Reshaping an antibody Fv against a Sporomusa CAP domain-containing protein

Our target was a CAP domain-containing protein from Sporomusa, possibly a single domain of it: MNKDRADNGLTALKSNVQLTKLAEDYAQDMIKRGYFSHYNPEGLSPFQRMNNAGITYKTAGENLAINTSVAAAEKAFMNSSGHRANILNSTYTDVGVGVVRSPGGSVYVVQEFISK

Our starting binder was this antibody Fv: VH: DVQLQESGPSLVKPSQTLSLTCSVTGDSVSRYAYSWIRKFPGNRLEYMGYVNSRGNTGYNPSLKSRISITRDTSKNQYYLDLNSVTTEDTATYYCANSFLDYWGQGTLVTVSA VL: DIVLTQSPATLSVTPGNSVSLSCRASQSVDEFLHWYQQKSHESPRLLIKYISERVSGIPSRFRGRGRGTRFRLSINSVETEDFGMYFCQQSEERLFTFGGGTKLEIK

This is the structural model for those sequences.
């Protein structure tokens, strides 16, 4: 992630503990309850989930992937215009990354981005 | 096992309000998001809107001024109100869960004089 | 909102032959593209979620593929029970949208 930003002339995103926990919890919830969406079964958006966690921000974004490996997920993100736009967004300052392997062997990757 | 069932009138006159009920069993209306969808006689599906676990709603912009989705958590039901109907609102109306993997059987509503 | 355009509107096929149905999105929907089947007098039935994941009980002759804005549903060796309507649906945005549908009918 930050290597891709550096290659594009951007500053590194700061690892954020609250965002990382949010991302890991969401990846686990998607596995536990068997869904894949920006919106959980409760109908809550990434913004609503961040607000519930007490995270403050000016802007925010989320990337989601299921893949065979973290490396494959990162490559897929950079080959998708929408996902790459979040990774390369110059206004974001912080990121949290959740990576959880499902029982079936797939890797769920969640990236949470904010600007402060 | 989640089950959804639509109920309401099968005939509504133009300019009136179409009101439908979805009864949910096996799940809680207060805990999850739920949707209304309709299918027109020409086999076109239209997502109408949703209500989430907090009672917040989102509506299809084409219906925004006419649609209301509400719920009664004590009855485990949610509702569709569509105001000022015309014959173009004749459709089969479905309720469905968060991710549209459980649907009701559908109820045909005809709008005619 | 995200517009999904399905083509063709009608597809006539002799059972045993294979077909491919198209769905195009007005903007990227990432992996959040799903396919439904609806037979006469039935509710829509989810066939494939997230581009290519068949729902439990869906025959392997149904396959989904695509990426971003362009998606296809293939049905290899169409069987008589496969005739009906097919819809794509996006869940990238919370206000979901459906494609206009493809009617699969016997030739």
């Amino acid at each position: 992630m930050n290597k891709d930003r550096a290659d594009n002339g951007l500053t590194a995103l700061k690892s954020n503990v609250q965002l990382t926990k949010l991302a890991e919890d969401y990846a686990q919830d998607m596995i536990k309850r068997g869904y894949f969406s920006h919106y959980n079964p409760e109908g809550l958006s990434p913004f609503q989930r961040m607000n519930n966690a007490g995270i403050t921000y000016k802007t925010a974004g989320e990337n989601l992937a299921i893949n065979t490996s973290v490396a494959a997920a990162e490559k897929a993100f950079m080959n998708s215009s929408g996902h790459r736009a979040n990774i390369l967004n110059s206004t974001y300052t912080d990121v949290g990354v959740g990576v959880v392997r499902s029982p079936g062997g797939s890797v769920y990757v969640v990236q949470e981005f904010i600007s402060k | 096992d989640v089950q959804l069932q639509e109920s309401g009138p099968s005939l509504v006159k133009p300019s009136q309000t179409l009101s439908l009920t979805c009864s949910v069993t096996g799940d809680s209306v207060s805990r999850y998001a739920y949707s209304w969808i309709r299918k027109f006689p020409g086999n076109r599906l239209e997502y109408m809107g949703y209500v989430n676990s907090r009672g917040n709603t989102g509506y299809n912009p084409s219906l925004k001024s006419r649609i209301s989705i509400t719920r009664d958590t004590s009855k485990n039901q949610y509702y569709l109100d569509l105001n000022s109907v015309t014959t173009e609102d004749t459709a089969t109306y479905y309720c469905a869960n968060s991710f549209l993997d459980y649907w009701g059987q559908g109820t045909l509503v005809t709008v005619s004089a | 909102d995200i517009v999904l355009t399905q083509s063709p509107a009608t597809l006539s096929v002799t059972p045993g032959n294979s077909v491919s149905l198209s769905c195009r999105a007005s903007q990227s929907v990432d992996e959040f593209l799903h396919w439904y089947q609806q037979k006469s007098h039935e509710s829509p039935r989810l066939l494939i979620k997230y581009i290519s994941e068949r729902v439990s009980g869906i025959p392997s002759r149904f396959r989904g593929r695509g990426r971003g804005t362009r998606f296809r549903l293939s049905i290899n060796s169409v069987e008589t029970e496969d005739f009906g309507m097919y819809f794509c649906q996006q869940s990238e945005e919370r206000l979901f949208t459906f494609g206009g549908g493809t009617k699969l009918e016997i030739k």

The site centred on the target's loop from Gly34 to Leu44, bordered by Arg33, Gln48 and Asn52 in helices and Ile66 in a strand. All structures and outcomes here came from computation, and none was measured at the bench. Numbering runs sequentially along each chain, and binder residues always carry VH or VL. We compared each variant with the incumbent, the best design up to that point.

We began with a binder carrying VH p.Ser53Ala, VH p.Ser98Lys and VL p.Tyr50Ser, which fell far short of the incumbent in predicted binding. Each original residue had hydrogen-bonded to target backbone: VH Ser53 at Glu42, VH Ser98 at Pro41 and VL Tyr50 at Phe36. The variant could not be placed reliably, so we could only infer that losing a hydroxyl, crowding the loop or removing a ring was costly.

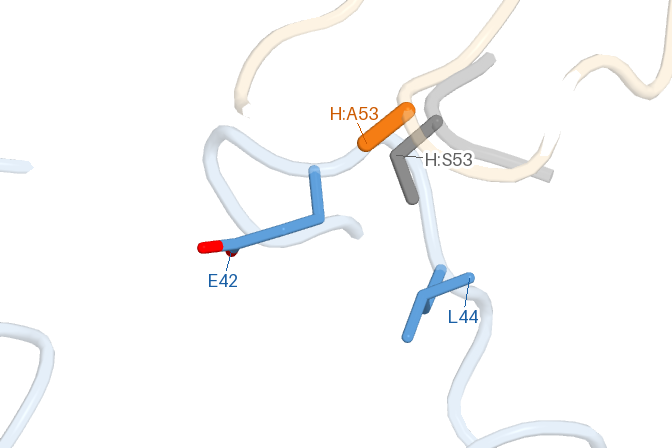
VH p.Ser53Ala, overlaid on the earlier pose near target Glu42 and Leu44, with the old side chain gray, the new one orange and target residues blue. These views use one predicted model apiece and draw its polar contacts as dashes; the description keeps to bonds found in a majority of the models.

The variant with VH p.Tyr32Gln, VH p.Ala33Ile and VH p.Phe99Asn was expected to bind far more weakly than the incumbent. All three positions had converged on target Pro41, and VH Phe99 had also lain against Tyr35, Ser37, Tyr39 and Asn40. No trustworthy pose emerged, but a small amide seemed a poor replacement for so broad a nonpolar surface.

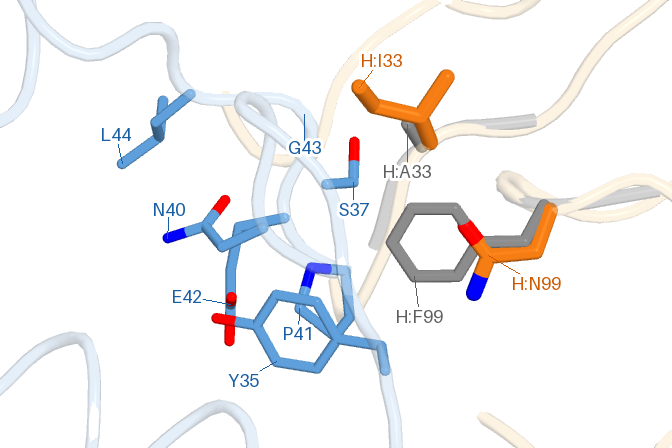
VH p.Phe99Asn and p.Ala33Ile, overlaid on the earlier pose beside target Tyr35, Ser37 and Asn40 to Leu44.

Once VH p.Asn52Asp, VH p.Ser98Asp and VH p.Phe99His were introduced, the modelled interaction weakened sharply. VH Asn52 had rested on target Gly43, and the other two on Pro41. The new arrangement was uncertain, though two added carboxylates might have been unwelcome near backbone carbonyls and the target's acidic Glu42.

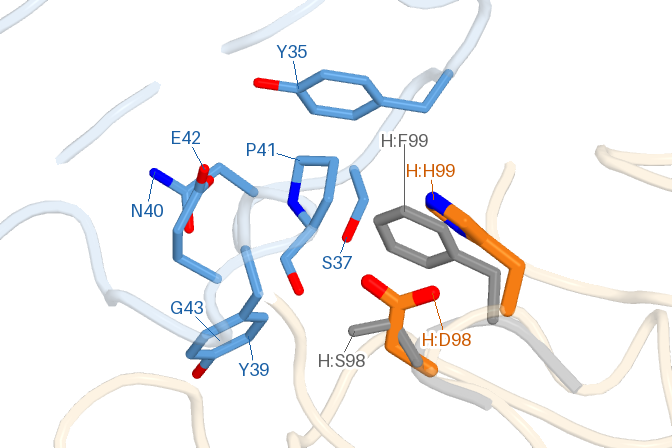
VH p.Phe99His and p.Ser98Asp, overlaid on the earlier pose beside target Tyr35, Ser37 and Tyr39 to Gly43.

With VH p.Ala33Ile, VH p.Arg54Tyr and VL p.Tyr50Trp introduced, predicted affinity fell steeply. VH Ala33 had made a backbone hydrogen bond with target Pro41, while VH Arg54 had touched target Leu44 and bonded to target Asn52. Tryptophan kept VL position 50 aromatic but changed its shape and removed its hydroxyl. Without a dependable pose, we could not apportion the loss.

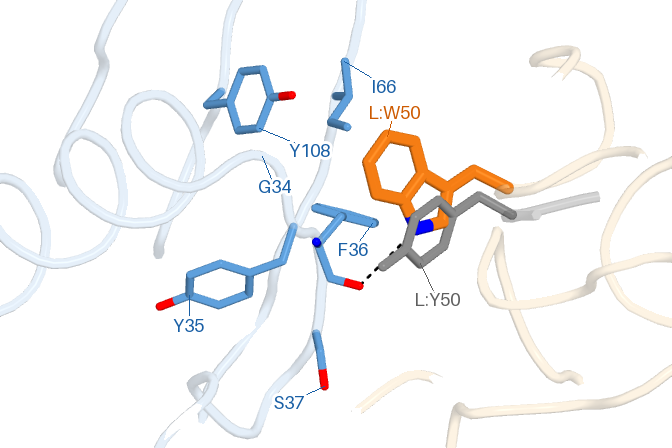
VL p.Tyr50Trp near target Gly34 to Ser37, Ile66 and Tyr108.

In terms of computed binding, VH p.Tyr32Trp with VL p.Phe32Asp and VL p.Tyr50Glu was a long step backward. VH Tyr32 had covered target Pro41, and both VL rings had met target Phe36, with VL Phe32 also reaching His38 and Leu64. The complex was poorly defined, but surrounding a phenylalanine with acids plausibly hurt, since charged groups resist leaving water.

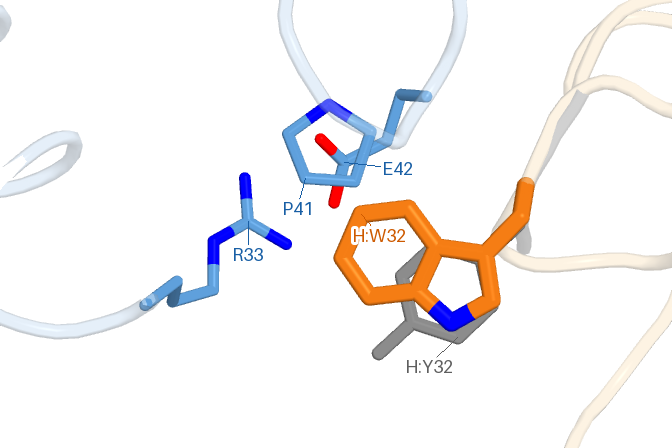
VH p.Tyr32Trp, overlaid on the earlier pose near target Arg33, Pro41 and Glu42.

The binder bearing VH p.Tyr32Glu and VH p.Arg54Asn underperformed the incumbent in the predictions. Its placement was also doubtful. Glutamate put a charge where a ring had met target Pro41, and asparagine may have been too short to reach target Leu44 and Asn52 as arginine had.

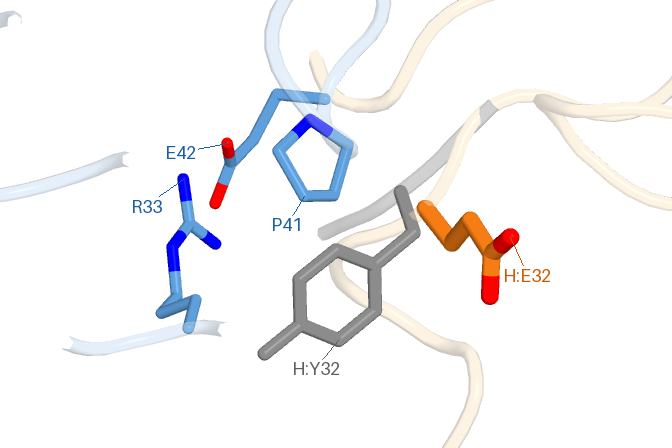
VH p.Tyr32Glu near target Arg33, Pro41 and Glu42.

A binder carrying VH p.Ser98Tyr, VL p.Asp30Thr and VL p.Tyr50Asn trailed the incumbent in predicted binding. VL Asp30 had hydrogen-bonded to target Ser80 and His83. Its carboxylate was now gone, as was the VL Tyr50 ring on target Phe36, while a bulky ring replaced the serine beside target Pro41. Any of these could have mattered, and no clear pose settled the question.

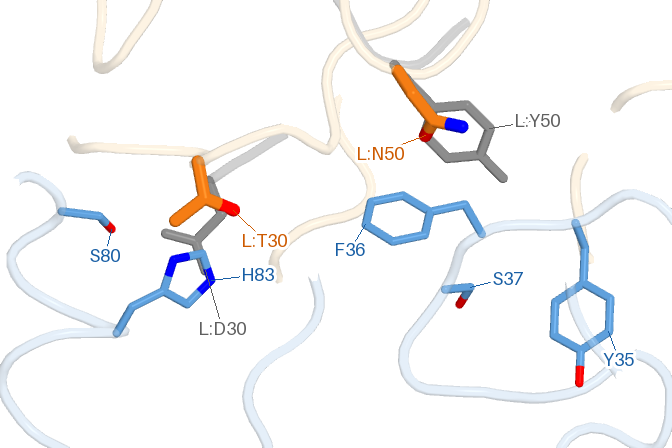
VL p.Asp30Thr and p.Tyr50Asn near target Tyr35 to Ser37, Ser80 and His83.

The variant with VH p.Phe99Thr, VL p.Asp30Gln and VL p.Arg94Asp was expected to bind much more weakly than the incumbent. VH Phe99 and VL Arg94 had both leaned on target Tyr39, and VL Asp30 on His83. We had no reliable new contacts to inspect, but shortening the first two probably left the loop less well covered.

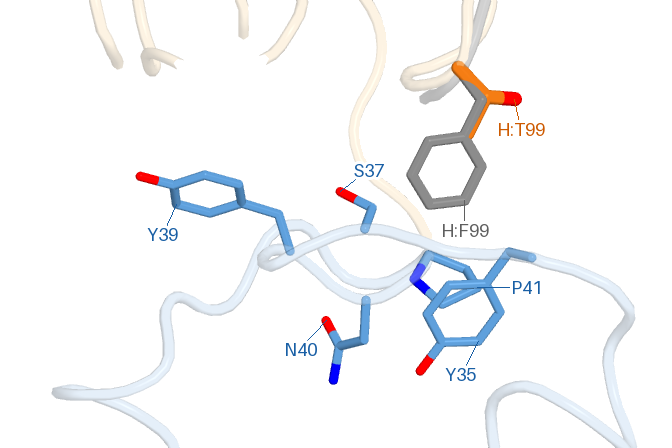
VH p.Phe99Thr, overlaid on the earlier pose beside target Tyr35, Ser37 and Tyr39 to Pro41.

Once VH p.Tyr32Leu and VH p.Ser98Pro were introduced, the modelled interaction strengthened, and this variant became the incumbent. Both new residues nestled against target Pro41, as their predecessors had. The serine's hydrogen bond disappeared, and VH Phe99 lost touch with target Tyr39 and Asn40, so extra contacts did not explain the gain. Compact nonpolar side chains may simply have fitted the target's proline better, and VH Pro98 may have stiffened its own loop.

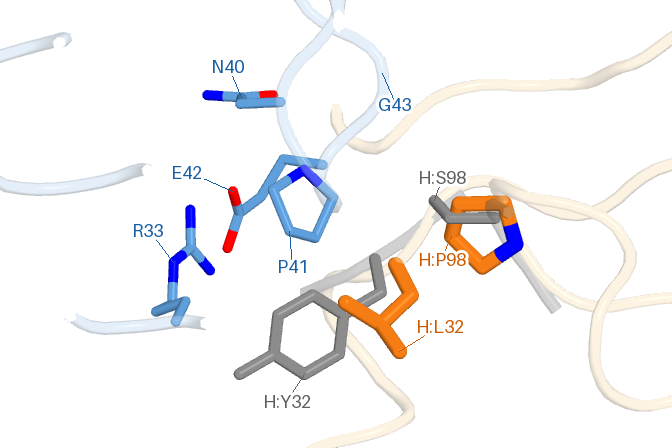
VH p.Tyr32Leu and p.Ser98Pro near target Arg33 and Asn40 to Gly43.

With VH p.Arg31Thr, VL p.Asp30Lys and VL p.Glu31Gly added to that incumbent, predicted affinity dropped heavily. VH Arg31 had only grazed target Glu42, and VL Glu31 had only grazed Phe36 and His83. Although the pose was unresolved, one suspect was the charge reversal at VL Asp30, where lysine could not accept hydrogen bonds from target Ser80 and His83.

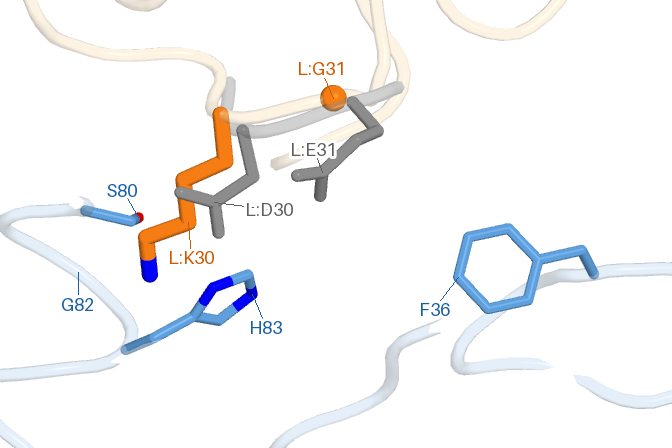
VL p.Asp30Lys and p.Glu31Gly, overlaid on the earlier pose near target Phe36, Ser80, Gly82 and His83.

For computed binding, VH p.Asn52Ser with VH p.Ser53Asp and VL p.Glu92Gln was a major setback. VH Asn52 and VH Ser53 had hydrogen-bonded to the backbone of target Gly43 and Glu42 respectively, whereas VL Glu92 merely brushed His38 and Tyr39. No convincing complex formed, perhaps because the shorter serine lost its reach and the aspartate repelled target Glu42.

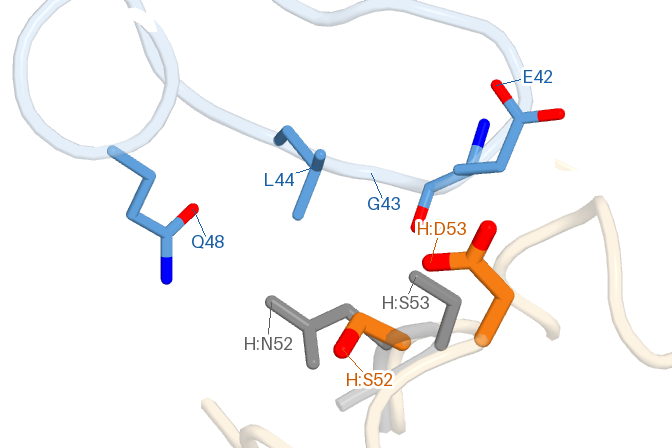
VH p.Ser53Asp and p.Asn52Ser, overlaid on the earlier pose near target Glu42 to Leu44 and Gln48.

The binder bearing VH p.Ala33Leu, VH p.Pro98Ser and VL p.Glu31Phe was predicted to underperform the incumbent. VH Leu33 kept the backbone bond to target Pro41 and reached Gly43, while VL Phe31 settled against target Phe36. The restored VH Ser98 touched target Pro41 without recovering its hydrogen bond. Elsewhere, VL Phe32 left target His38, and VH Arg31 approached the like-charged target Arg33. These mixed changes gave no clear explanation, though the result was consistent with proline being useful at VH position 98.

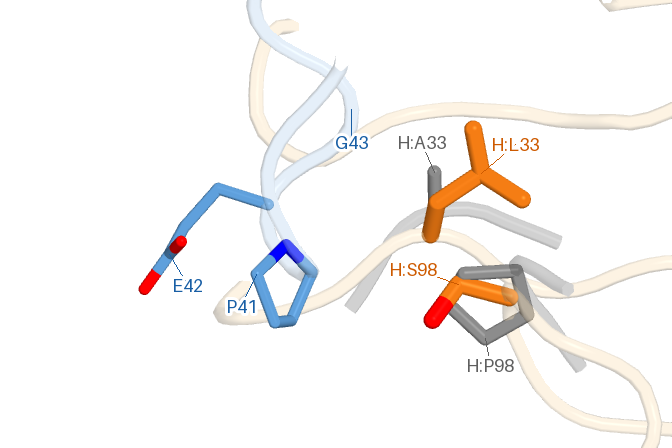
VH p.Ala33Leu and p.Pro98Ser near target Pro41 to Gly43.

A binder carrying VH p.Arg31Gly, VH p.Ser53Gly and VL p.Arg94Lys lagged far behind the incumbent in predicted binding. The first two residues had faced target Glu42, with VH Ser53 bonded to its backbone, and VL Arg94 had rested on target Tyr39. The pose was again uncertain. Glycines could have loosened the VH loops, and lysine lacked arginine's flat face for meeting a ring.

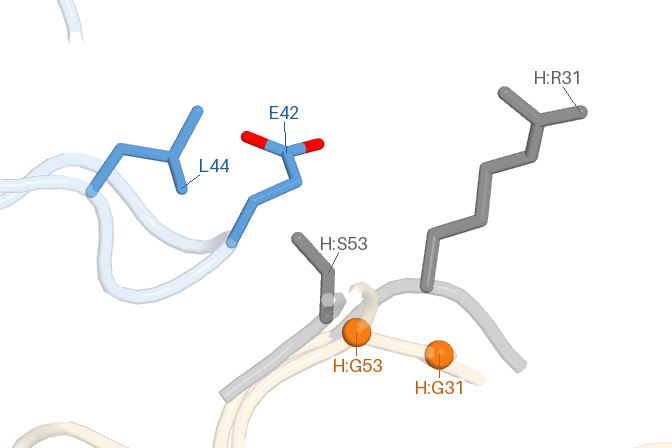
VH p.Ser53Gly and p.Arg31Gly, overlaid on the earlier pose near target Glu42 and Leu44.

The variant with VH p.Arg54Gln, VL p.Glu31Leu and VL p.Phe32Asn was expected to bind more strongly than the incumbent, and it took over. Where arginine had bonded to target Asn52, VH Gln54 bonded to target Gln48 and lay along Leu44. VL Leu31 turned a glancing contact into packing against target Phe36 and Ile66, while VL Asn32 largely gave up the old ring's hold on Phe36 and His38. VL Tyr50 also gained target Tyr35, and VH Phe99 regained Asn40. Leucine plausibly suited this hydrophobic patch better than glutamate, but no substitution could take sole credit.

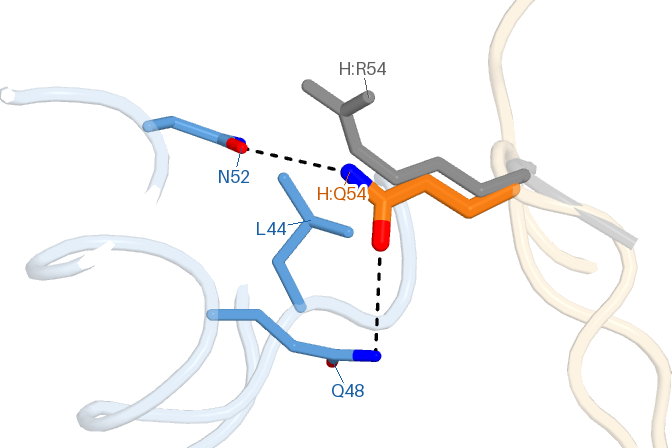
VH p.Arg54Gln near target Leu44, Gln48 and Asn52.

Once VH p.Tyr34Arg, VL p.Ser52Phe and VL p.Glu53Gln were introduced, the modelled interaction strengthened again, making this the incumbent. None of these positions touched the target consistently, before or after. The only new feature was VH Arg31 approaching target Arg33, normally an unfavorable pairing. The contacts therefore did not explain the gain, which may have been indirect.

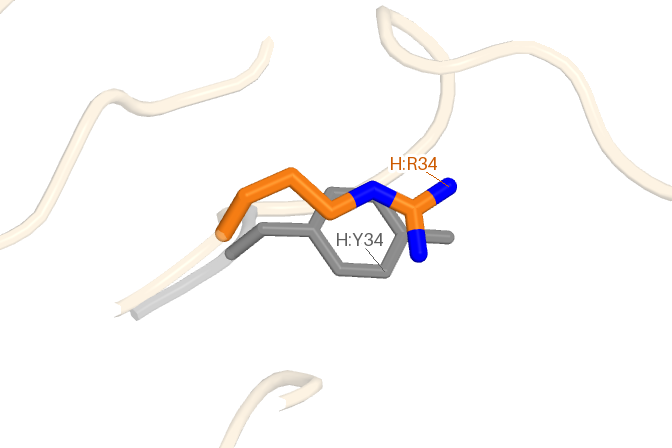
VH p.Tyr34Arg, with no target residue close enough to be drawn.

With VH p.Leu32Tyr, VH p.Gln54Arg and VL p.Ser91Thr introduced, predicted affinity fell sharply. The two reversions preserved the incumbent's contacts: VH position 32 still met target Pro41, and VH position 54 still touched target Leu44 and bonded to target Asn52, the glutamine's partner in this incumbent. VL position 91 had no lasting contact with the target either way. The contacts offered no explanation, although the loss agreed with a preference for VH Leu32 or VH Gln54.

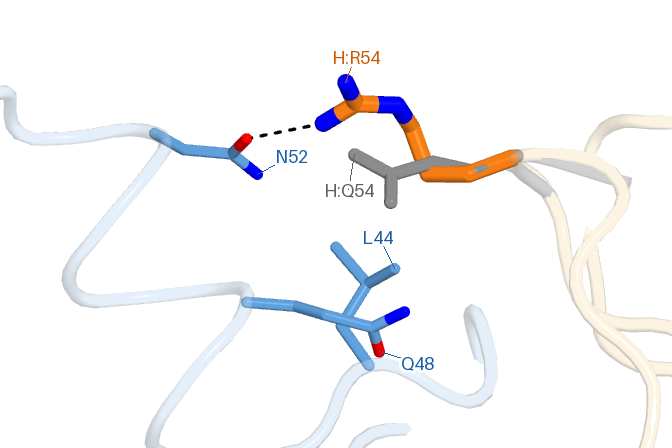
VH p.Gln54Arg near target Leu44, Gln48 and Asn52.

The best design overall therefore combined VH p.Tyr32Leu, p.Tyr34Arg, p.Arg54Gln and p.Ser98Pro with VL p.Glu31Leu, p.Phe32Asn, p.Ser52Phe and p.Glu53Gln. It was predicted to bind far better than the start, with moderate confidence in its interface. Its sequence was: VH: DVQLQESGPSLVKPSQTLSLTCSVTGDSVSRLARSWIRKFPGNRLEYMGYVNSQGNTGYNPSLKSRISITRDTSKNQYYLDLNSVTTEDTATYYCANPFLDYWGQGTLVTVSA VL: DIVLTQSPATLSVTPGNSVSLSCRASQSVDLNLHWYQQKSHESPRLLIKYIFQRVSGIPSRFRGRGRGTRFRLSINSVETEDFGMYFCQQSEERLFTFGGGTKLEIK

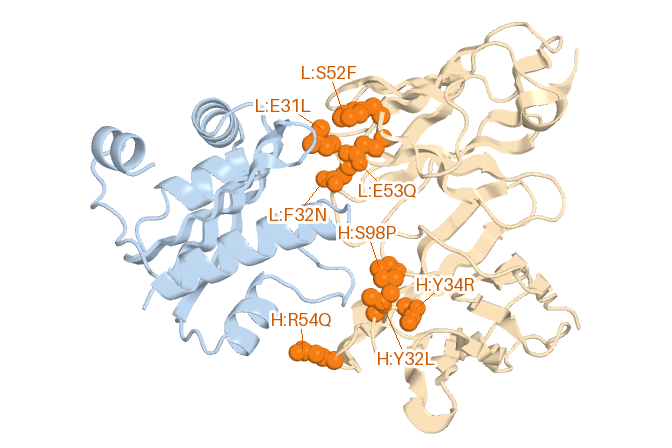
The whole final complex, with the target pale blue, the binder pale orange and side chains that differ from the start shown as orange spheres.

So what did this target want? Because substitutions always came in groups, the preferences remained inferences. The predictions favored a compact nonpolar cradle for target Pro41, formed by VH Leu32, VH Pro98 and the ring of VH Phe99, which also covered target Tyr35, Ser37 and Asn40. They favored hydrogen bonds to the loop's backbone, from VH Ala33 to Pro41, VH Ser53 to Glu42, VH Asn52 to Gly43, VL Lys49 to Gly34 and VL Tyr50 to Phe36.

Around that core, they favored neutral amides, with VH Gln54 reaching across target Leu44 to target Asn52 and VH Asn56 meeting target Gln48. VL Tyr50 supplied a ring for target Tyr35 and Phe36, and VL Arg94 lay against Tyr39. VL Leu31 was a reasonable choice beside target Phe36, although its packing did not persist in the final model.

The predictions disfavored every variant that replaced VH Phe99, VH Ser53, VH Ala33, VL Tyr50 or VL Asp30. They also argued against charged or bulky aromatic side chains at VH positions 32 and 98, and against new acids facing target Glu42 or Phe36.